A phenylalanine sits on a loop of the target, just ahead of a strand whose backbone is free to pair with another protein. The target is TsaE, a tRNA threonylcarbamoyladenosine biosynthesis protein from the unclassified Microgenomates group, and the binder is a 91-residue minibinder. Every structure and binding outcome here comes from computational prediction, with nothing measured in the lab.

Target sequence: MKQIVATRTENETEALGRQLAGRIKPGTTVALYGELGSGKTVFTRGFARGLGIAKRIISPTFILLREYQLPQSKGRLYHLDLYRVRGTEDLRSIDLIELTKEKDSLVVVEWAEKAKKYLPRKRMEISFVMVPEGRKITVKSNEALLRYIR

Starting binder: MSKSKGSYSIEPLKPGGTPLVRIKLKHGKKEQIITMLLTDFEEAKTPEARKKLLDEIEKDFKEELKEVGFSDKEVDEIYEALVEAINEALE

Here is the predicted structure of the unmutated complex.
């Protein structure tokens, strides 16, 4: 599946995150790509809210990984921000591969290009590109990662 | 032993030479685990630069502790433990 979505405001980008949270199966890794300020954290805030996580989502300048309990599951949401990661040694220190294997959990990775080789081959990929009218957001996913709601 | 409504652990780690701090907070049924990468602290070249980084962390971290349920006294105590763990991880 490939879908292109245009957003004009932060509220629209957040709403996309909220909508996708309802469609993603447990055990899925979501890789986010894009420049600083392109909407990755805004999307992640919406995504977490769509999972029922009411806690504030702060900018994780120094925070590499946060774990949140999923309210309707035994699993967790793992929110990684790899902005400060310098190399592959940093990634081994957090057992990233093991996080992605948890069947009841979801992983969202900002700056995912820094961990490309360590993420599952079957993953959702979301690219954020700034354009004059707002953002162009490209969602690529294997259909096996999506819930059949109907 | 006094009955705490919450517990915490702050573990300095340097796996493969990468300094980090793992913070586990538990209060009642609430649990939060935070991993902080300390590369900015490694790059801070002056006591003033390090202090600025600590000041930025202090506000957000203390608010997080209050949301978990820790008292003002516990919040201050846990923050001091974080500062000690950061210094240990950088050695």
């Amino acid at each position: 599946m490939k879908q292109i979505v245009a957003t004009r405001t932060e509220n629209e980008t957040e709403a996309l995150g909220r909508q996708l949270a309802g469609r993603i199966k447990p055990g899925t890794t979501v890789a986010l790509y894009g420049e600083l300020g392109s909407g990755k954290t805004v999307f992640t805030r919406g995504f977490a809210r769509g999972l029922g996580i009411a806690k504030r989502i702060i900018s994780p300048t120094f925070i590499l990984l946060r774990e949140y309990q999923l309210p309707q599951s035994k699993g967790r949401l793992y929110h990684l921000d790899l902005y400060r990661v310098r190399g592959t040694e940093d990634l081994r220190s957090i057992d990233l591969i093991e996080l992605t294997k948890e069947k009841d959990s979801l992983v969202v990775v900002e700056w995912a290009e820094k961990a490309k080789k360590y993420l599952p081959r079957k993953r959702m990929e979301i690219s954020f590109v700034m354009v004059p009218e707002g953002r162009k957001i490209t969602v690529k996913s294997n259909e096996a990662l999506l819930r059949y709601i109907r | 032993m006094s009955k705490s409504k919450g517990s915490y652990s702050i573990e300095p780690l340097k796996p493969g030479g990468t300094p980090l701090v793992r913070i586990k907070l538990k209060h009642g049924k609430k649990e939060q685990i935070i991993t902080m990468l300390l590369t900015d602290f490694e790059e801070a070249k002056t006591p003033e630069a390090r202090k600025k980084l600590l000041d930025e962390i202090e506000k957000d971290f203390k608010e997080e502790l209050k949301e978990v349920g820790f008292s003002d006294k516990e919040v201050d105590e846990i923050y001091e433990a974080l500062v000690e763990a950061i210094n240990e991880a950088l050695e």

That phenylalanine is the target's Phe62. The binder's third strand pairs with the target backbone from there to Glu67, while its helices reach the ring and nearby arginines. Each step changes the best design so far, called the reference, and is compared with it.

## Step 1: Gln32Asn

Gln32Asn is worth a look, because it doesn't move predicted binding. On the binder's third strand, glutamine only grazes the target's Lys55, Arg66, Glu67 and Tyr68. The shorter asparagine settles against Tyr68, with no apparent net benefit. The reference stays.

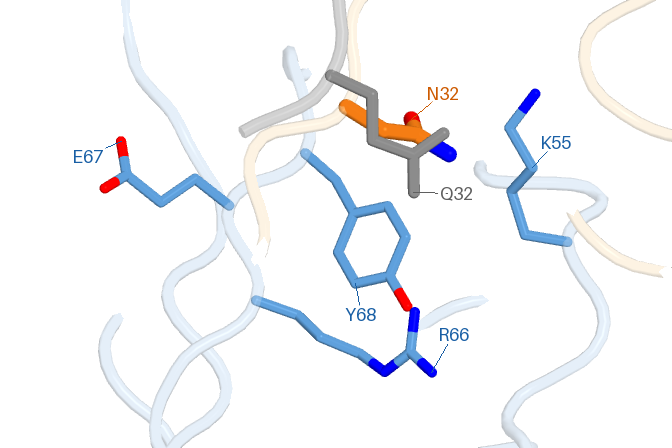
Gln32Asn near the target's Lys55, Arg66, Glu67 and Tyr68, with the old side chain gray, the new one orange and target residues blue. Throughout, dashed lines are the polar contacts of just the one model drawn; only those that persist from model to model count as bonds in the text.

## Step 2: Glu31Gln

It would seem that Glu31Gln leaves predicted affinity about where it was. This binder loop glutamate forms a salt bridge with the target's Arg76, which neutral glutamine merely brushes. The bridge appears to be worth little, as is common for exposed charge pairs. Glu31 remains for now.

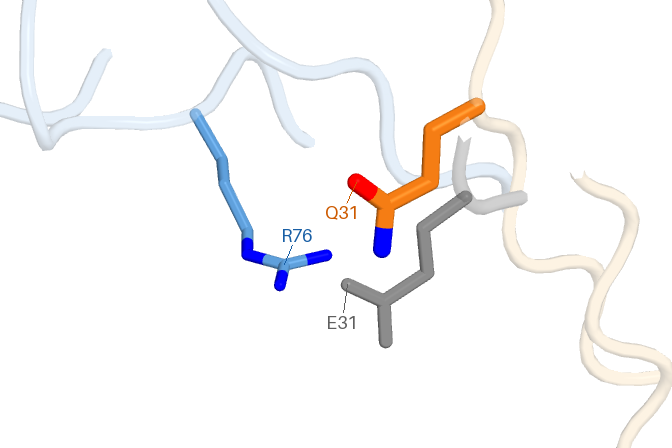
Glu31Gln beside the target's Arg76.

## Step 3: Glu31Pro

Computed for Glu31Pro: tighter binding. Proline also gives up the Arg76 bridge, and makes only glancing contact with the target's Glu67. Elsewhere, the binder's Phe41 reaches the target's Phe62, its Glu56 pairs with Arg84, and its Asp40 replaces Glu42 as the partner of Arg86.

Since removing the charge alone did little, proline may help by stiffening the loop leading into the pairing strand. This design becomes the reference.

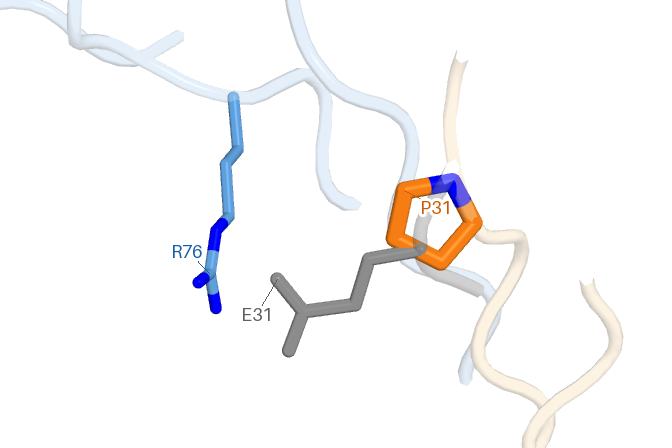
Glu31Pro beside the target's Arg76.

## Step 4: Thr35Gln and Glu67Asp

The binder bearing Thr35Gln and Glu67Asp is predicted to engage the target less tightly than the reference does. Gln35 keeps the strand's backbone hydrogen bonds to the target's Leu64 and Leu65, leans on Leu65 and hydrogen-bonds to Ser93. On the binder's second helix, Asp67 adds a salt bridge to its contact with the target's Arg56.

The binder's Thr18 loses touch with Ser93, but the contacts don't clearly explain the decline or assign it to either change. Both are dropped.

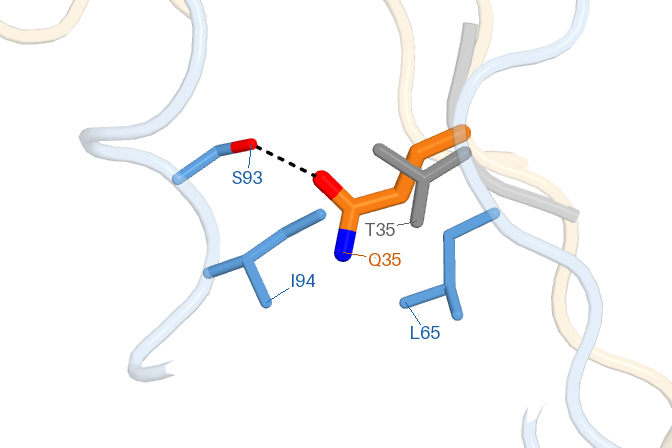
Thr35Gln with the target's Leu65, Ser93 and Ile94.

## Step 5: Thr18Val

Thr18Val merits a look, because it improves predicted binding. In this binder loop, threonine rests against the target's Ser93, and valine reaches Glu89 as well. The binder's Ile34 also picks up the target's Arg66. Swapping a hydroxyl for a methyl keeps the shape while plausibly making it easier to bury against this target helix. Val18 joins Pro31 in the reference.

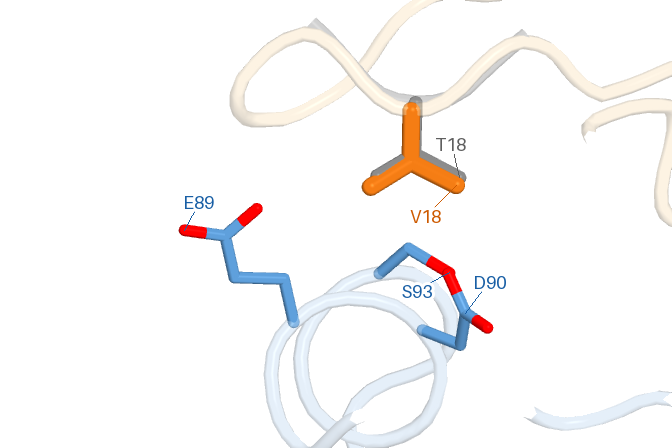
Thr18Val with the target's Glu89, Asp90 and Ser93.

## Step 6: Gln32Ile and Leu53Phe

Together, Gln32Ile and Leu53Phe would seem to leave predicted affinity far lower. The binder shifts on the target: its strand residue 32 moves from Lys55 to Phe62, and its helix residue 53 from Phe62 to Arg84. Its Pro15 and Ile34 lose their contacts with Ser93 and Arg66.

A bulkier ring may not fit where leucine met Phe62, though neither change is tested alone. The reference stands.

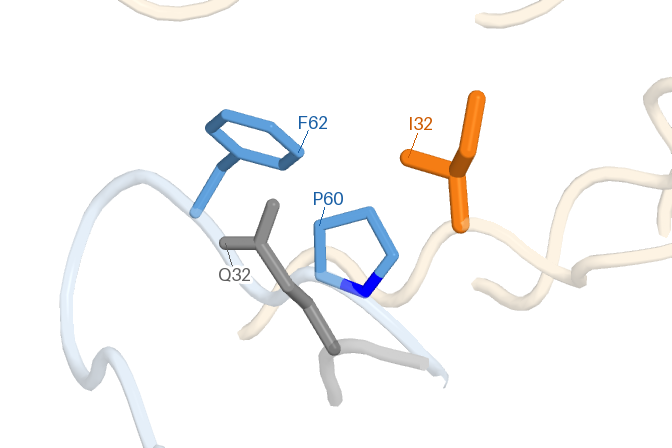
Gln32Ile with the target's Pro60 and Phe62, the old binder overlaid on the new pose.

## Step 7: Pro15Glu

Computed for Pro15Glu: weaker binding. Both residues lie against the target's Ser93, though the binder's Ile34 slips off Arg66. Glutamate may loosen this binder loop, and it brings negative charge toward a target helix already carrying Glu89 and Asp90. Pro15 stays.

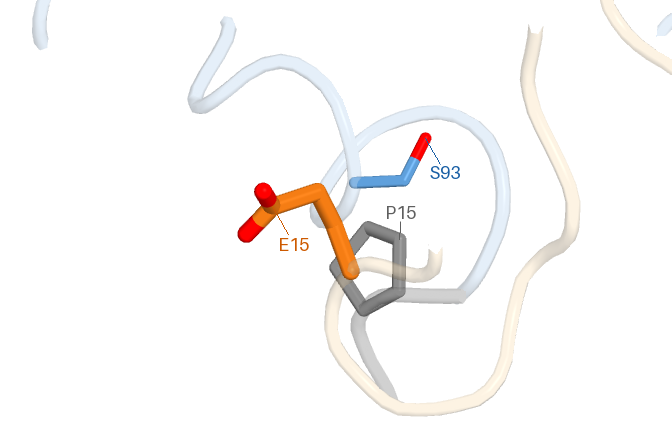
Pro15Glu beside the target's Ser93.

## Step 8: Thr35Phe

With Thr35Phe, the modelled binder holds the target far less tightly than the reference does. The backbone bonds to the target's Leu64 and Leu65 survive, the ring presses against Leu65, and the binder's Met36 meets Phe62.

Those contacts don't account for so large a loss. Threonine is small, branched and well suited to strands, so perhaps longer side chains crowd the pairing, which would also fit the glutamine in step 4. Thr35 is retained.

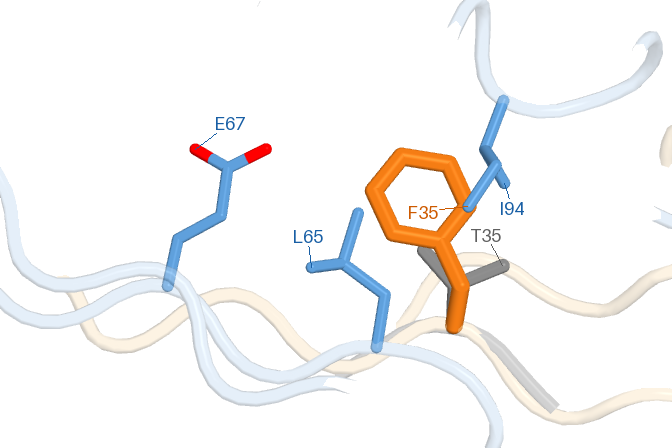
Thr35Phe with the target's Leu65, Glu67 and Ile94.

## Step 9: Pro31Asp and Ile33Leu

Pro31Asp with Ile33Leu is worth a look, because the pair impairs predicted binding. Proline grazed the target's Glu67, whereas aspartate finds no lasting partner. Leu33 keeps isoleucine's backbone bond and side-chain contact with that same glutamate, but the binder's Ile34 loses Arg66.

Either a looser loop or leucine's weaker preference for strands could be responsible. Neither change is kept.

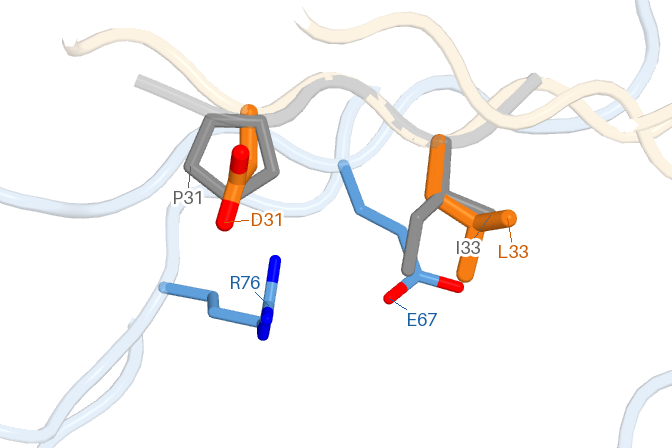
Ile33Leu and Pro31Asp with the target's Glu67 and Arg76.

## Step 10: Ile33Val and Leu37Met

It would seem that Ile33Val and Leu37Met leave predicted affinity lower. Val33 preserves the contacts with the target's Glu67. At the strand's other end, Met37 keeps leucine's backbone bond to the target's Phe62 and its contacts with Leu64, Val85 and Asp90, adding Arg84. The binder's Glu43 loses its salt bridge to Arg86.

Valine fills less space and methionine is more flexible, so either might fit less snugly. The reference is unchanged.

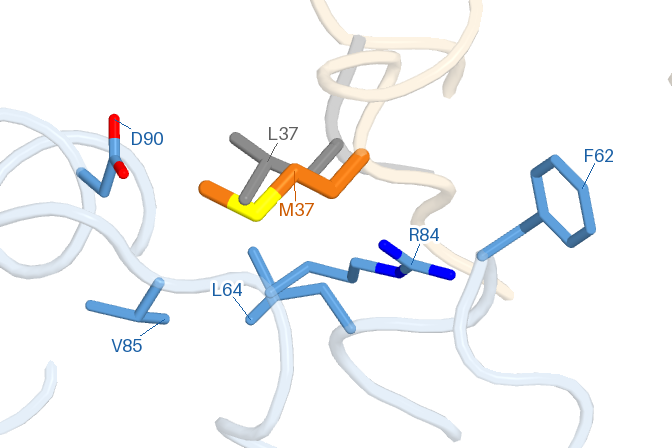
Leu37Met among the target's Phe62, Leu64, Arg84, Val85 and Asp90.

## Step 11: Leu20His and Ile33Lys

Computed for Leu20His with Ile33Lys: much weaker binding. On the binder's second strand, leucine lightly touched the target's Leu64, Ser93 and Ile94. Histidine hydrogen-bonds to Ser93 and the backbone of Asp90. Lys33 keeps the contacts with the target's Glu67 but forms no salt bridge.

Meanwhile, the binder's Val18 loses Ser93 and its Leu37 loses Leu64. The new polar bonds may not repay the disturbed nonpolar packing, though the two changes can't be separated. Both are discarded.

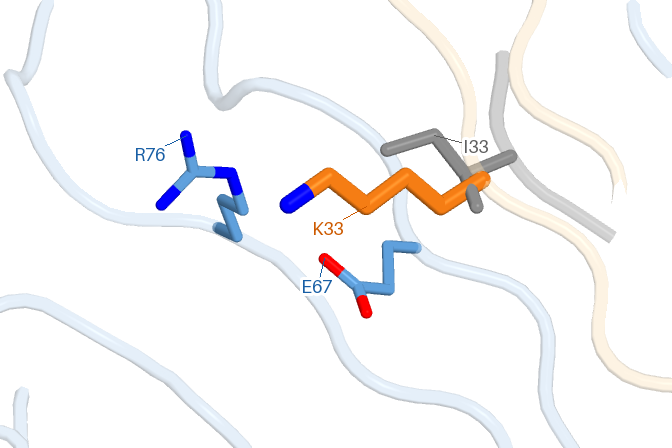
Ile33Lys with the target's Glu67 and Arg76.

## Step 12: Phe41Lys

The binder bearing Phe41Lys is expected to engage the target less tightly than the reference does. From the binder's first helix, phenylalanine rests against the target's Phe62, while lysine makes no persistent contact. The bridge from the binder's Glu43 to Arg86 also goes. Losing the aromatic contact is the likely cost, perhaps worsened by a positive charge near the target's arginines. Phe41 stays.

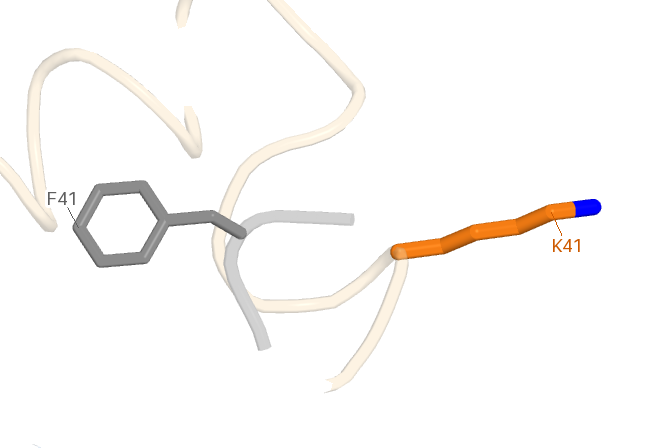
Phe41Lys, with the old binder overlaid on the new pose and no target residue close enough to draw.

## Step 13: Glu56Ile

Glu56Ile deserves a look, because it leaves predicted binding about the same. This residue on the binder's second helix trades a salt bridge with the target's Arg84 for contact with Thr61, and the binder's Leu37 now touches Arg84. The gains and losses appear to cancel, so the reference keeps Glu56.

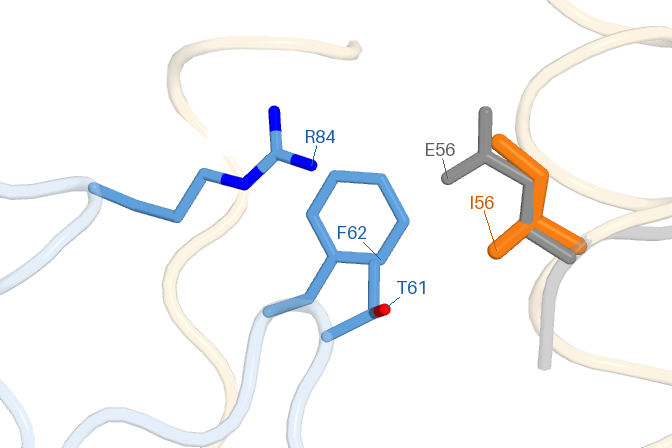
Glu56Ile with the target's Thr61, Phe62 and Arg84.

## Step 14: Glu64Asp

It would seem that Glu64Asp leaves predicted affinity roughly where it was. Further along the same binder helix, the shorter aspartate still touches the target's Ile58 but gives up the salt bridge to Arg66. That bridge apparently contributes little. Glu64 remains.

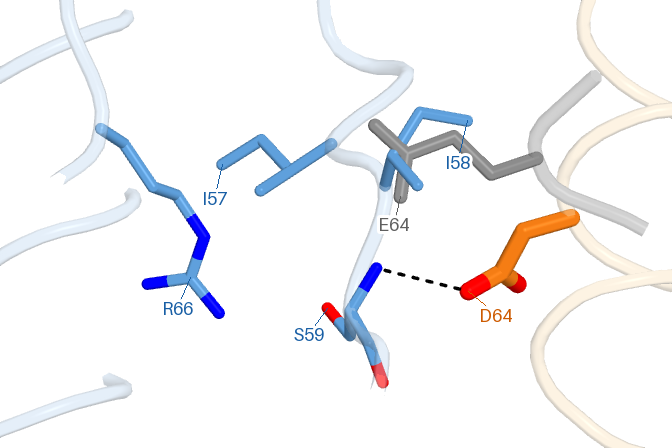
Glu64Asp with the target's Ile57, Ile58, Ser59 and Arg66.

## Step 15: Ile57Phe and Glu67Asp

Computed for Ile57Phe with Glu67Asp: tighter binding. Where the binder's Ile57 touched only the target's Phe62, phenylalanine spreads across Pro60, Thr61, Phe62 and Ile63. The binder's Asp67 keeps the salt bridge to the target's Arg56 and nestles against it, while the binder's Asp60 meets Pro60.

A broad ring covering this largely nonpolar loop is an attractive explanation, but neither change is tested alone. Both are carried forward.

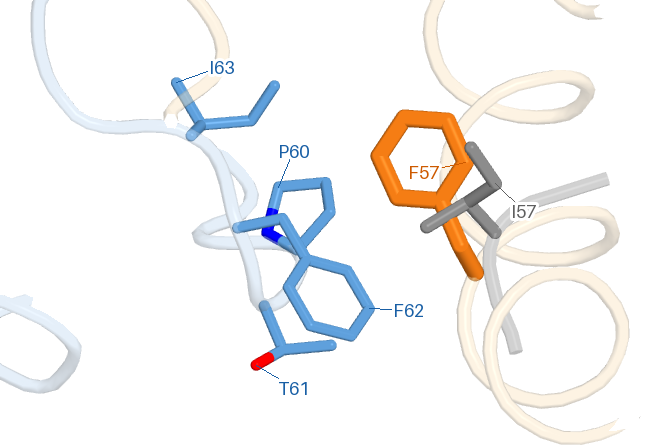
Ile57Phe against the target's Pro60, Thr61, Phe62 and Ile63.

## What the target wants

The best design carries Thr18Val, Glu31Pro, Ile57Phe and Glu67Asp. It is predicted to bind far better than the start, with a confidently modelled interface.

Final binder: MSKSKGSYSIEPLKPGGVPLVRIKLKHGKKPQIITMLLTDFEEAKTPEARKKLLDEFEKDFKEELKDVGFSDKEVDEIYEALVEAINEALE

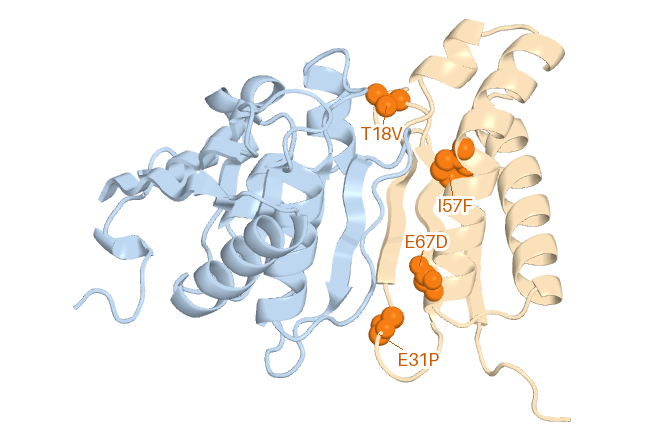
The final complex, with the target pale blue, the binder pale orange and side chains that differ from the start as orange spheres.

The predictions favor a binder strand paired with the target's backbone through Ile33, Thr35 and Leu37. Keep position 35 small, and avoid phenylalanine there in particular. Isoleucine at 33 and leucine at 37 are the safer choices, though their replacements were only tried alongside other changes.

Around the target's Phe62, they favor nonpolar cover from the binder's Phe41, Leu53 and Phe57, and disfavor lysine at 41. In the binder's loops, they favor proline at 15 and 31 and valine at 18, with 15 and 18 facing the target's Ser93.

Acidic binder residues complement the target's arginines, but the salt bridges from positions 31, 56 and 64 could each be given up without predicted loss. Extra polar bonds don't guarantee a gain either, and the modelled designs fare best when the strand pairing and the nonpolar packing around it are left undisturbed or extended over the Phe62 loop.